# Tuning a two-helix minibinder against a 5'-nucleotidase domain

The starting design is a 66-residue minibinder that lays two helices and their connecting loop against a bacterial 5'-nucleotidase C-terminal domain-containing protein.

Target sequence: MKVFALSLLVMLMTFAFADDPEHGAFLPAQAAADVLKDYAGADGAFLGAGLIKKTYVADDLSTLLQYPTDELVIVKLNGAQIKQALERSLSLYPEANSSFLQLSGFDVVFAKVSNNGQHIVQVKCNGSDLDESKNYQIAMPSSLGRGGLGYFKIWDKAKITKTFSGVTVETVLKGKRYVETSPRWVASGS

Starting binder: NDKKSKKEQYKKIQDIIINIRTLVKSIENLIKRLKKSKNKKQAKKMLKEYIEEMKEDLDILIALLD

Computed backbone of the complex, before any changes:
């Protein structure tokens, strides 16, 4: 076996992505999350799969949105709460999960098979290891920011530190072009 | 000011309805897969979480009508 062929096979086995947002990294939603994060000036952004359509127009990321009238908000979460949310996204892996989060500002390496109900191997926030005690600012559509898609036991509207009043996620994403990025959910070797 | 207050109330109702619609869709999808799920215990836990959130949303909606 040639080293090049083995390296390519290993690289393919470490990526976890999907054609829809309920199973793994969905790159158009990652691009949309980047735009929300940058607009908000936040550390990261979350988009829940239940808020995203499976079809979109590459020159207009707002077409991804199931609920375009949601306002943009910033939620304050510590790293432990972020890890808890990321584990919840993985809790049915590889089965479809409408609560699955699409990410900006976070890179997750996970095991496909859980260890005592936990899948996460590593989480980085903007290149640094996630600090479980540190507070992070997370941009979200307001429905998710209030704890929607079943996140209400990890956060609710009391954790919203800013609402961009009159600014909808549609307004922020309208006319924004898809820019391809690396998957932010990456399976470790199995 | 009265128009602003009614407009703000309608927005709160609309926000709750949106959340309820997402929960109904999530519940429906999860129930369809439950029998075939290889992780039924976790799936039931998530289903319960969706239902608990919906109960809170319904209470809020009722309160907004009082």

Binder helix 1 rests Ile18 and Thr22 on target Tyr67, and Asp15 on target Arg146. The loop hydrogen-bonds to target Ser91 and Glu95, while helix 2 runs past target Arg88, Leu92 and the stretch from Gly148 to Lys153.

All structures and binding effects here are inferred by computation, not observed in experiments. Each design is made from the baseline, the best design so far, and compared with it. Mutations always refer to the binder.

## 1. K11E + L30Y

What happens when helix 1 takes K11E + L30Y?

Result: The design scores far below the baseline and yields no reliable bound structure. Binder Lys11 has no steady partner beforehand, and Leu30 only grazes target Leu92. A tyrosine may be too bulky there, but the charge reversal could also be responsible.

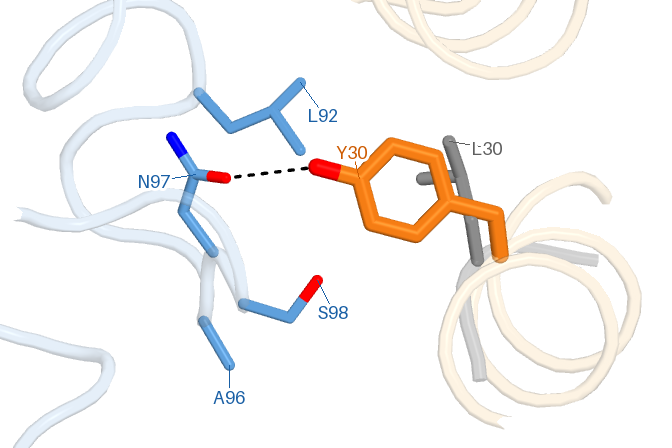
L30Y, with the old side chain gray, the new one orange and target Leu92, Ala96, Asn97 and Ser98 blue. The close-ups each come from a single predicted structure, whose polar contacts are dashed; only those that persist from model to model count as bonds in the text.

## 2. E52N + E53V

How does helix 2 respond when E52N + E53V removes two negative charges?

Result: The predicted effect is strongly negative, and the binder's placement becomes uncertain. In the baseline, both glutamates lie against target Phe152. Binder Glu52 also forms a salt bridge with target Lys153, while Glu53 hydrogen-bonds to the backbone of target Gly150. Asparagine lacks the charge for the first link, and valine's side chain cannot make the second.

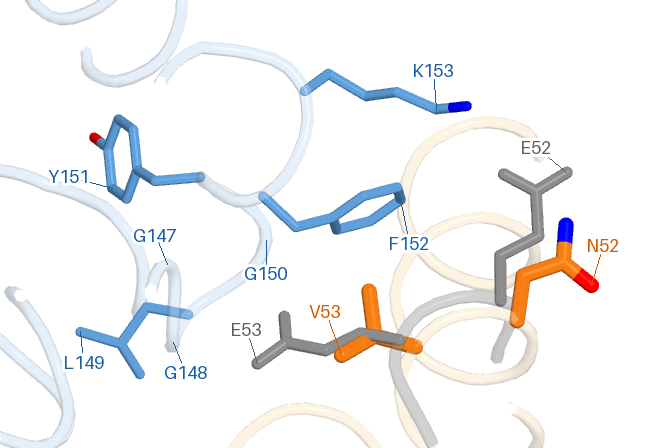
E52N + E53V beside target Gly147 through Lys153.

## 3. E52I

What does the hydrophobic swap E52I do alone?

Result: This design is predicted to bind more weakly. Binder Ile52 loses the salt bridge to target Lys153 and only brushes target Phe152. A new contact between binder Arg21 and target Tyr67 does not make up the difference. Glutamate's reach and charge both seem useful.

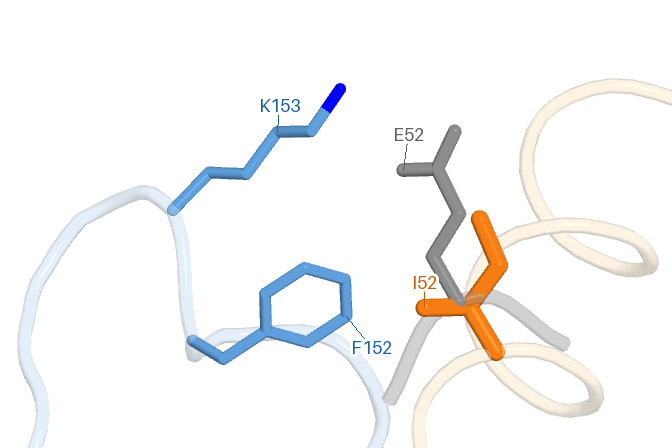
E52I with target Phe152 and Lys153.

## 4. K38R + E53L

How does K38R + E53L fare, keeping a charge in the loop and removing one from helix 2?

Result: It scores far below the baseline, with no dependable model of the complex. Binder Lys38 bonds to target Glu95 through its backbone, which arginine could also do. Suspicion therefore falls on binder Leu53, whose side chain cannot accept a hydrogen bond, though the mutations are not separated.

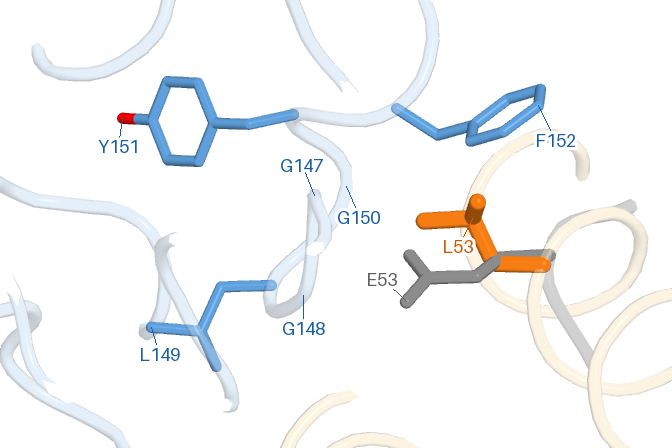
E53L near target Gly148, Gly150 and Phe152.

## 5. N29Q + E53I

What follows from N29Q + E53I, one mutation in each helix?

Result: Binding is predicted to be much weaker, and no trustworthy arrangement emerges. Binder Asn29 hardly reaches target Glu22 to begin with, so losing the polar group at binder position 53 is the likelier cause.

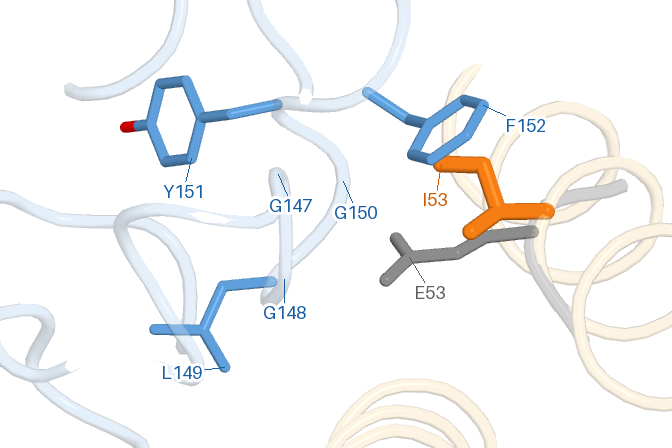
E53I alongside target Gly147 through Phe152.

## 6. N19M

What does N19M, an amide exchanged for a longer nonpolar chain, do to helix 1?

Result: The design scores above the baseline and replaces it. Where binder Asn19 only skims target Ser143, Met19 settles against target Ser143, Gly148 and Leu149, probably filling unused space. Binder Glu53 adds a hydrogen bond to the backbone of target Leu149, although binder Arg33 loses its salt bridge to target Glu22.

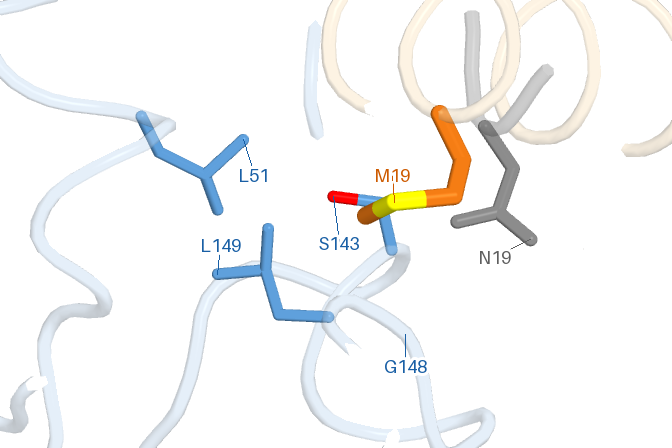
N19M among target Leu51, Ser143, Gly148 and Leu149.

## 7. K11Q + E52D

With binder Met19 in place, what comes of K11Q + E52D?

Result: The predicted effect is large and negative. In this baseline, binder Lys11 touches target Glu71, and binder Glu52 touches target Phe152. Neither replacement holds a steady contact. Both are shorter, so lost reach may matter at either site, even though aspartate keeps its charge.

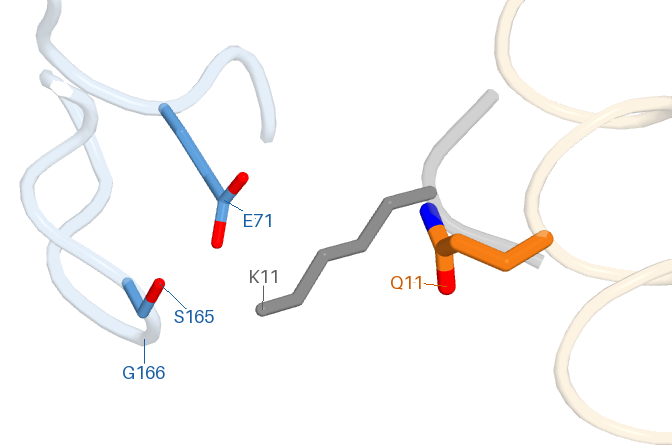
K11Q with target Glu71, Ser165 and Gly166.

## 8. I18V + E53D

I18V + E53D trims one carbon from each of two side chains. Which way does the prediction move?

Result: The design scores far below the baseline. Binder Val18 still meets target Tyr67. Binder Asp53 keeps the bond to target Leu149 but loses target Gly150 and Phe152, suggesting that length matters here as well as charge. Valine may share the blame.

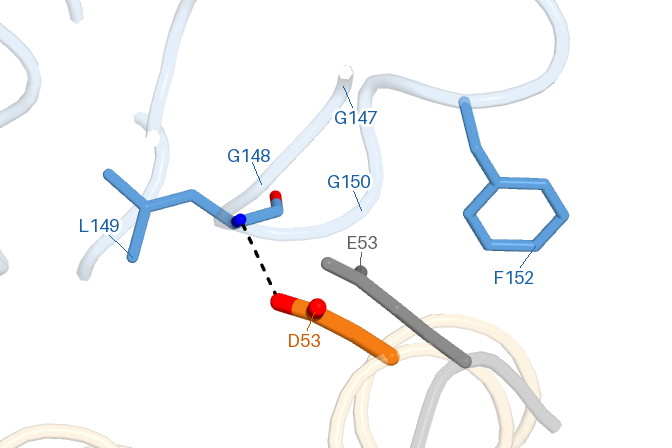
E53D beside target Gly148, Leu149, Gly150 and Phe152.

## 9. I18L + M46I

What is the effect of two hydrophobic exchanges, I18L + M46I?

Result: The design scores about level with the baseline, which is retained. Binder Leu18 stays on target Tyr67 and adds a backbone hydrogen bond to it. Binder Ile46 keeps methionine's contact with target Leu92 but not Asn97. Both swaps may be tolerated, or their effects may cancel.

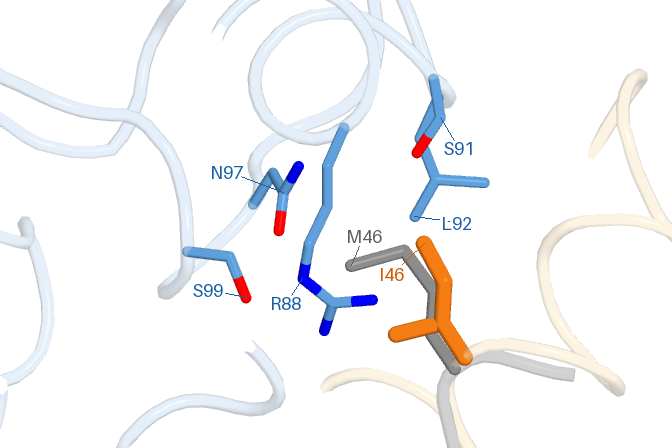
M46I near target Arg88, Leu92 and Asn97.

## 10. K12E + N39K

How does K12E + N39K do, reversing a charge in helix 1 and adding one to the loop?

Result: It is predicted to bind much more tightly and becomes the baseline. Binder Lys12 has no steady partner, whereas Glu12 forms salt bridges with target Arg146 and Lys157, complementing a positive patch. Binder Lys39 turns glancing contacts into packing on target Leu92 and a hydrogen bond to the backbone of target Tyr93. Either mutation, or both, could supply the gain.

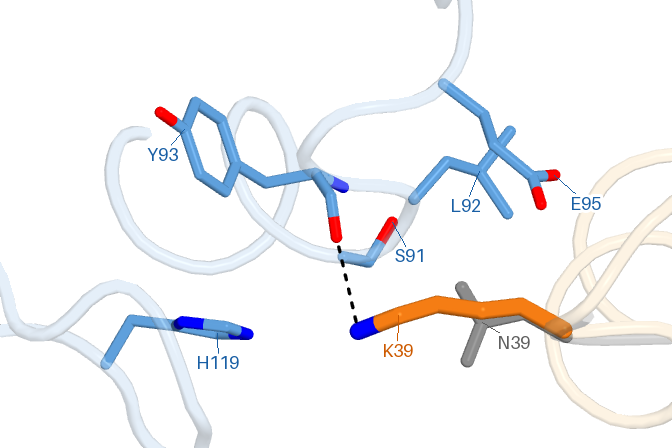
N39K with target Leu92, Tyr93 and Glu95.

## 11. R21K + E53Y

What happens when R21K + E53Y brings an aromatic ring near target Phe152?

Result: The predicted effect is strongly negative. Binder Lys21 touches target Tyr67 just as arginine does. Binder Tyr53 does meet target Phe152, but gives up the backbone bonds to target Leu149 and Gly150. Ring packing appears a poor substitute for them.

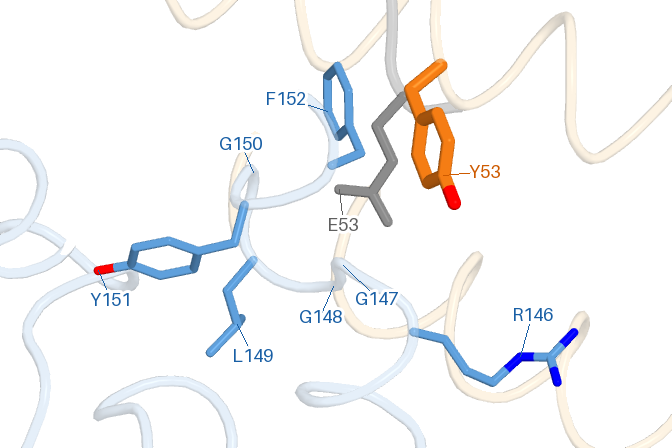
E53Y alongside target Arg146 through Phe152.

## 12. E49Y

And a tyrosine one turn earlier, with E49Y alone?

Result: This design scores far below the baseline and cannot be placed on the target with confidence. Binder Glu49 forms a salt bridge with target Arg88, which a neutral tyrosine cannot reproduce. Lost charge, added bulk or both may explain the drop.

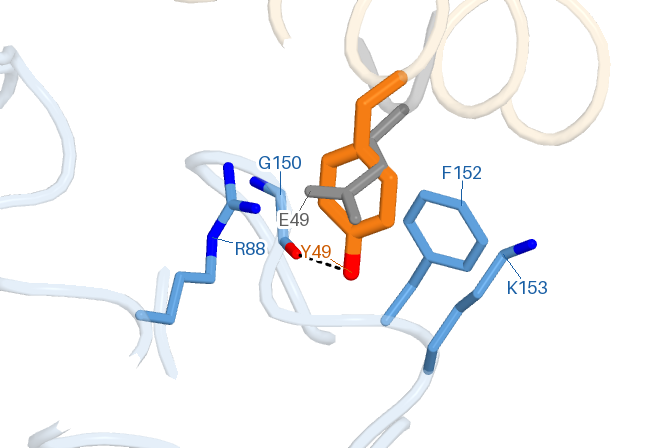
E49Y near target Arg88, Gly150, Phe152 and Lys153.

## 13. K38L + M46E

What does K38L + M46E do, taking a charge from the loop and giving helix 2 another acid?

Result: It is predicted to bind much more weakly. Binder Leu38 preserves the backbone bond to target Glu95. Binder Glu46 leaves target Asn97 and pairs with target Arg88, while binder Glu49 loses its own bridge to that arginine. The new salt bridge may simply displace an existing one.

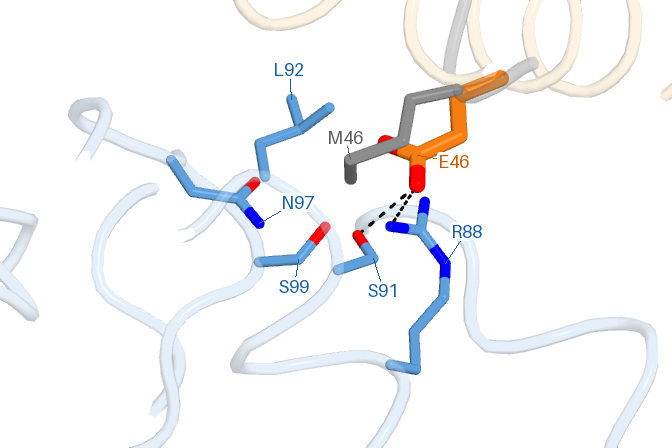
M46E among target Arg88, Ser91, Leu92 and Asn97.

## 14. M19Y

How does a ring compare with a flexible chain in M19Y?

Result: The design scores below the baseline. Binder Tyr19 keeps target Arg146 and Gly148 but trades target Ser143 for Gly147. Binder Glu12 also stops packing against target Arg146, so the rigid ring may be nudging helix 1 aside.

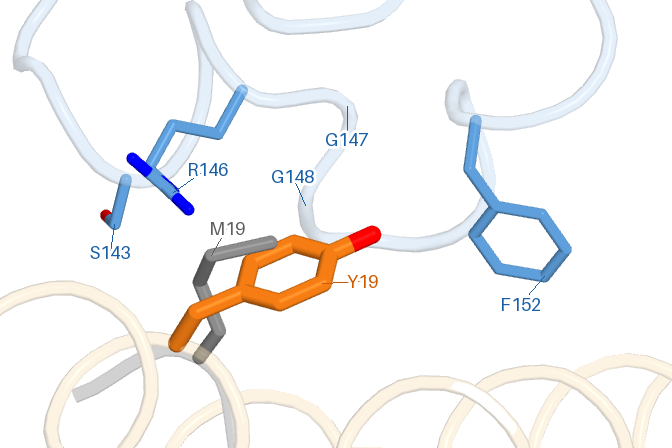
M19Y with target Ser143, Arg146, Gly147 and Gly148.

## 15. M19L + E52N

What about the branched chain and neutral amide of M19L + E52N?

Result: A large negative effect is predicted. Binder Leu19 only grazes methionine's partners, target Ser143, Arg146 and Gly148. Binder Asn52 holds neither target Phe152 nor Lys153. Both replacements plausibly fall short of the surface.

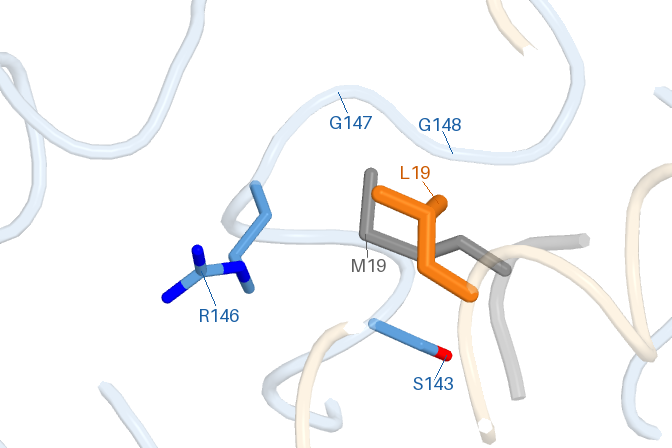
M19L beside target Ser143, Arg146, Gly147 and Gly148.

## 16. D15I + M46I

What comes of D15I + M46I, which adds an isoleucine to each helix?

Result: The predicted effect is positive, making this the new baseline. Binder Asp15 bonds with target Ser142 and Arg146 but sits near the like charge of target Asp70. Binder Ile15 instead packs against target Asp70, Ser142 and Ser143, while binder Ile46 again keeps target Leu92. Relief of repulsion is a plausible explanation, though neither mutation is tested alone.

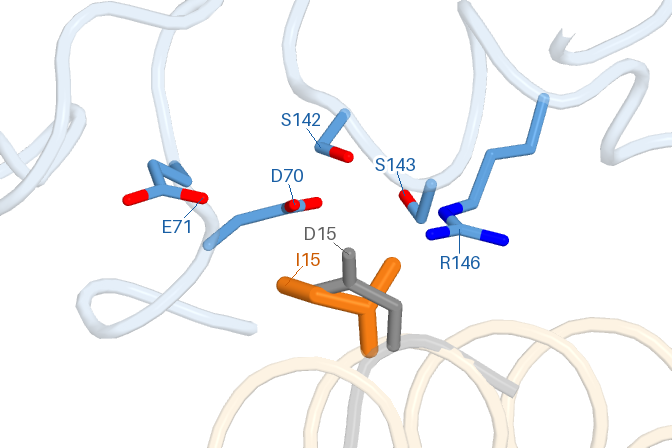
D15I among target Asp70, Ser142, Ser143 and Arg146.

## 17. R33Y + K39Y

How does R33Y + K39Y fare, with tyrosines replacing two positive residues in and near the loop?

Result: It scores below the baseline. Both tyrosines hydrogen-bond to target Glu95, but binder Ser37 loses its bond to that residue. The salt bridge from binder Arg33 to target Glu22, present in this baseline, also goes, as does the bond to target Tyr93. The new contacts seem worth less than the old.

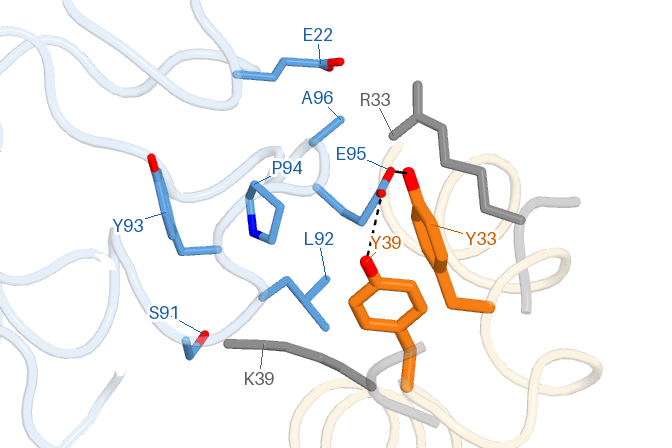
R33Y + K39Y near target Glu22, Leu92, Tyr93 and Glu95.

## What this target wants

Design 16 is the best overall and scores far above the start, with a confidently predicted interface. It carries K12E + D15I + N19M + N39K + M46I.

Final binder: NDKKSKKEQYKEIQIIIIMIRTLVKSIENLIKRLKKSKKKKQAKKILKEYIEEMKEDLDILIALLD

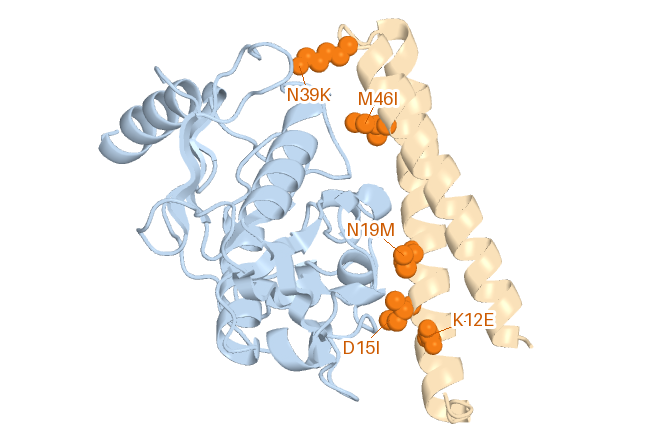
The final complex, with the target pale blue, the binder pale orange and side chains that differ from the start as orange spheres.

On binder helix 2, the predictions favor three glutamates: Glu49 for target Arg88, Glu52 for target Phe152 and Lys153, and Glu53 for the backbone of target Leu149 and Gly150. Every design that replaces one scores lower, although position 53 is never changed alone. A hydrophobic residue at binder position 46 suits target Leu92.

On helix 1, they favor an acid at position 12 facing target Arg146 and Lys157, nonpolar side chains at 15 and 18 near target Asp70 and Tyr67, and a long, flexible methionine at 19. In the loop, they favor a lysine at 39 that reaches the backbone of target Tyr93. Of these, only the methionine is supported by single mutations.

The predictions argue against shortening or neutralizing the helix 2 glutamates, putting tyrosine at the positions tried, and adding polar groups that compete for a target residue the binder already holds.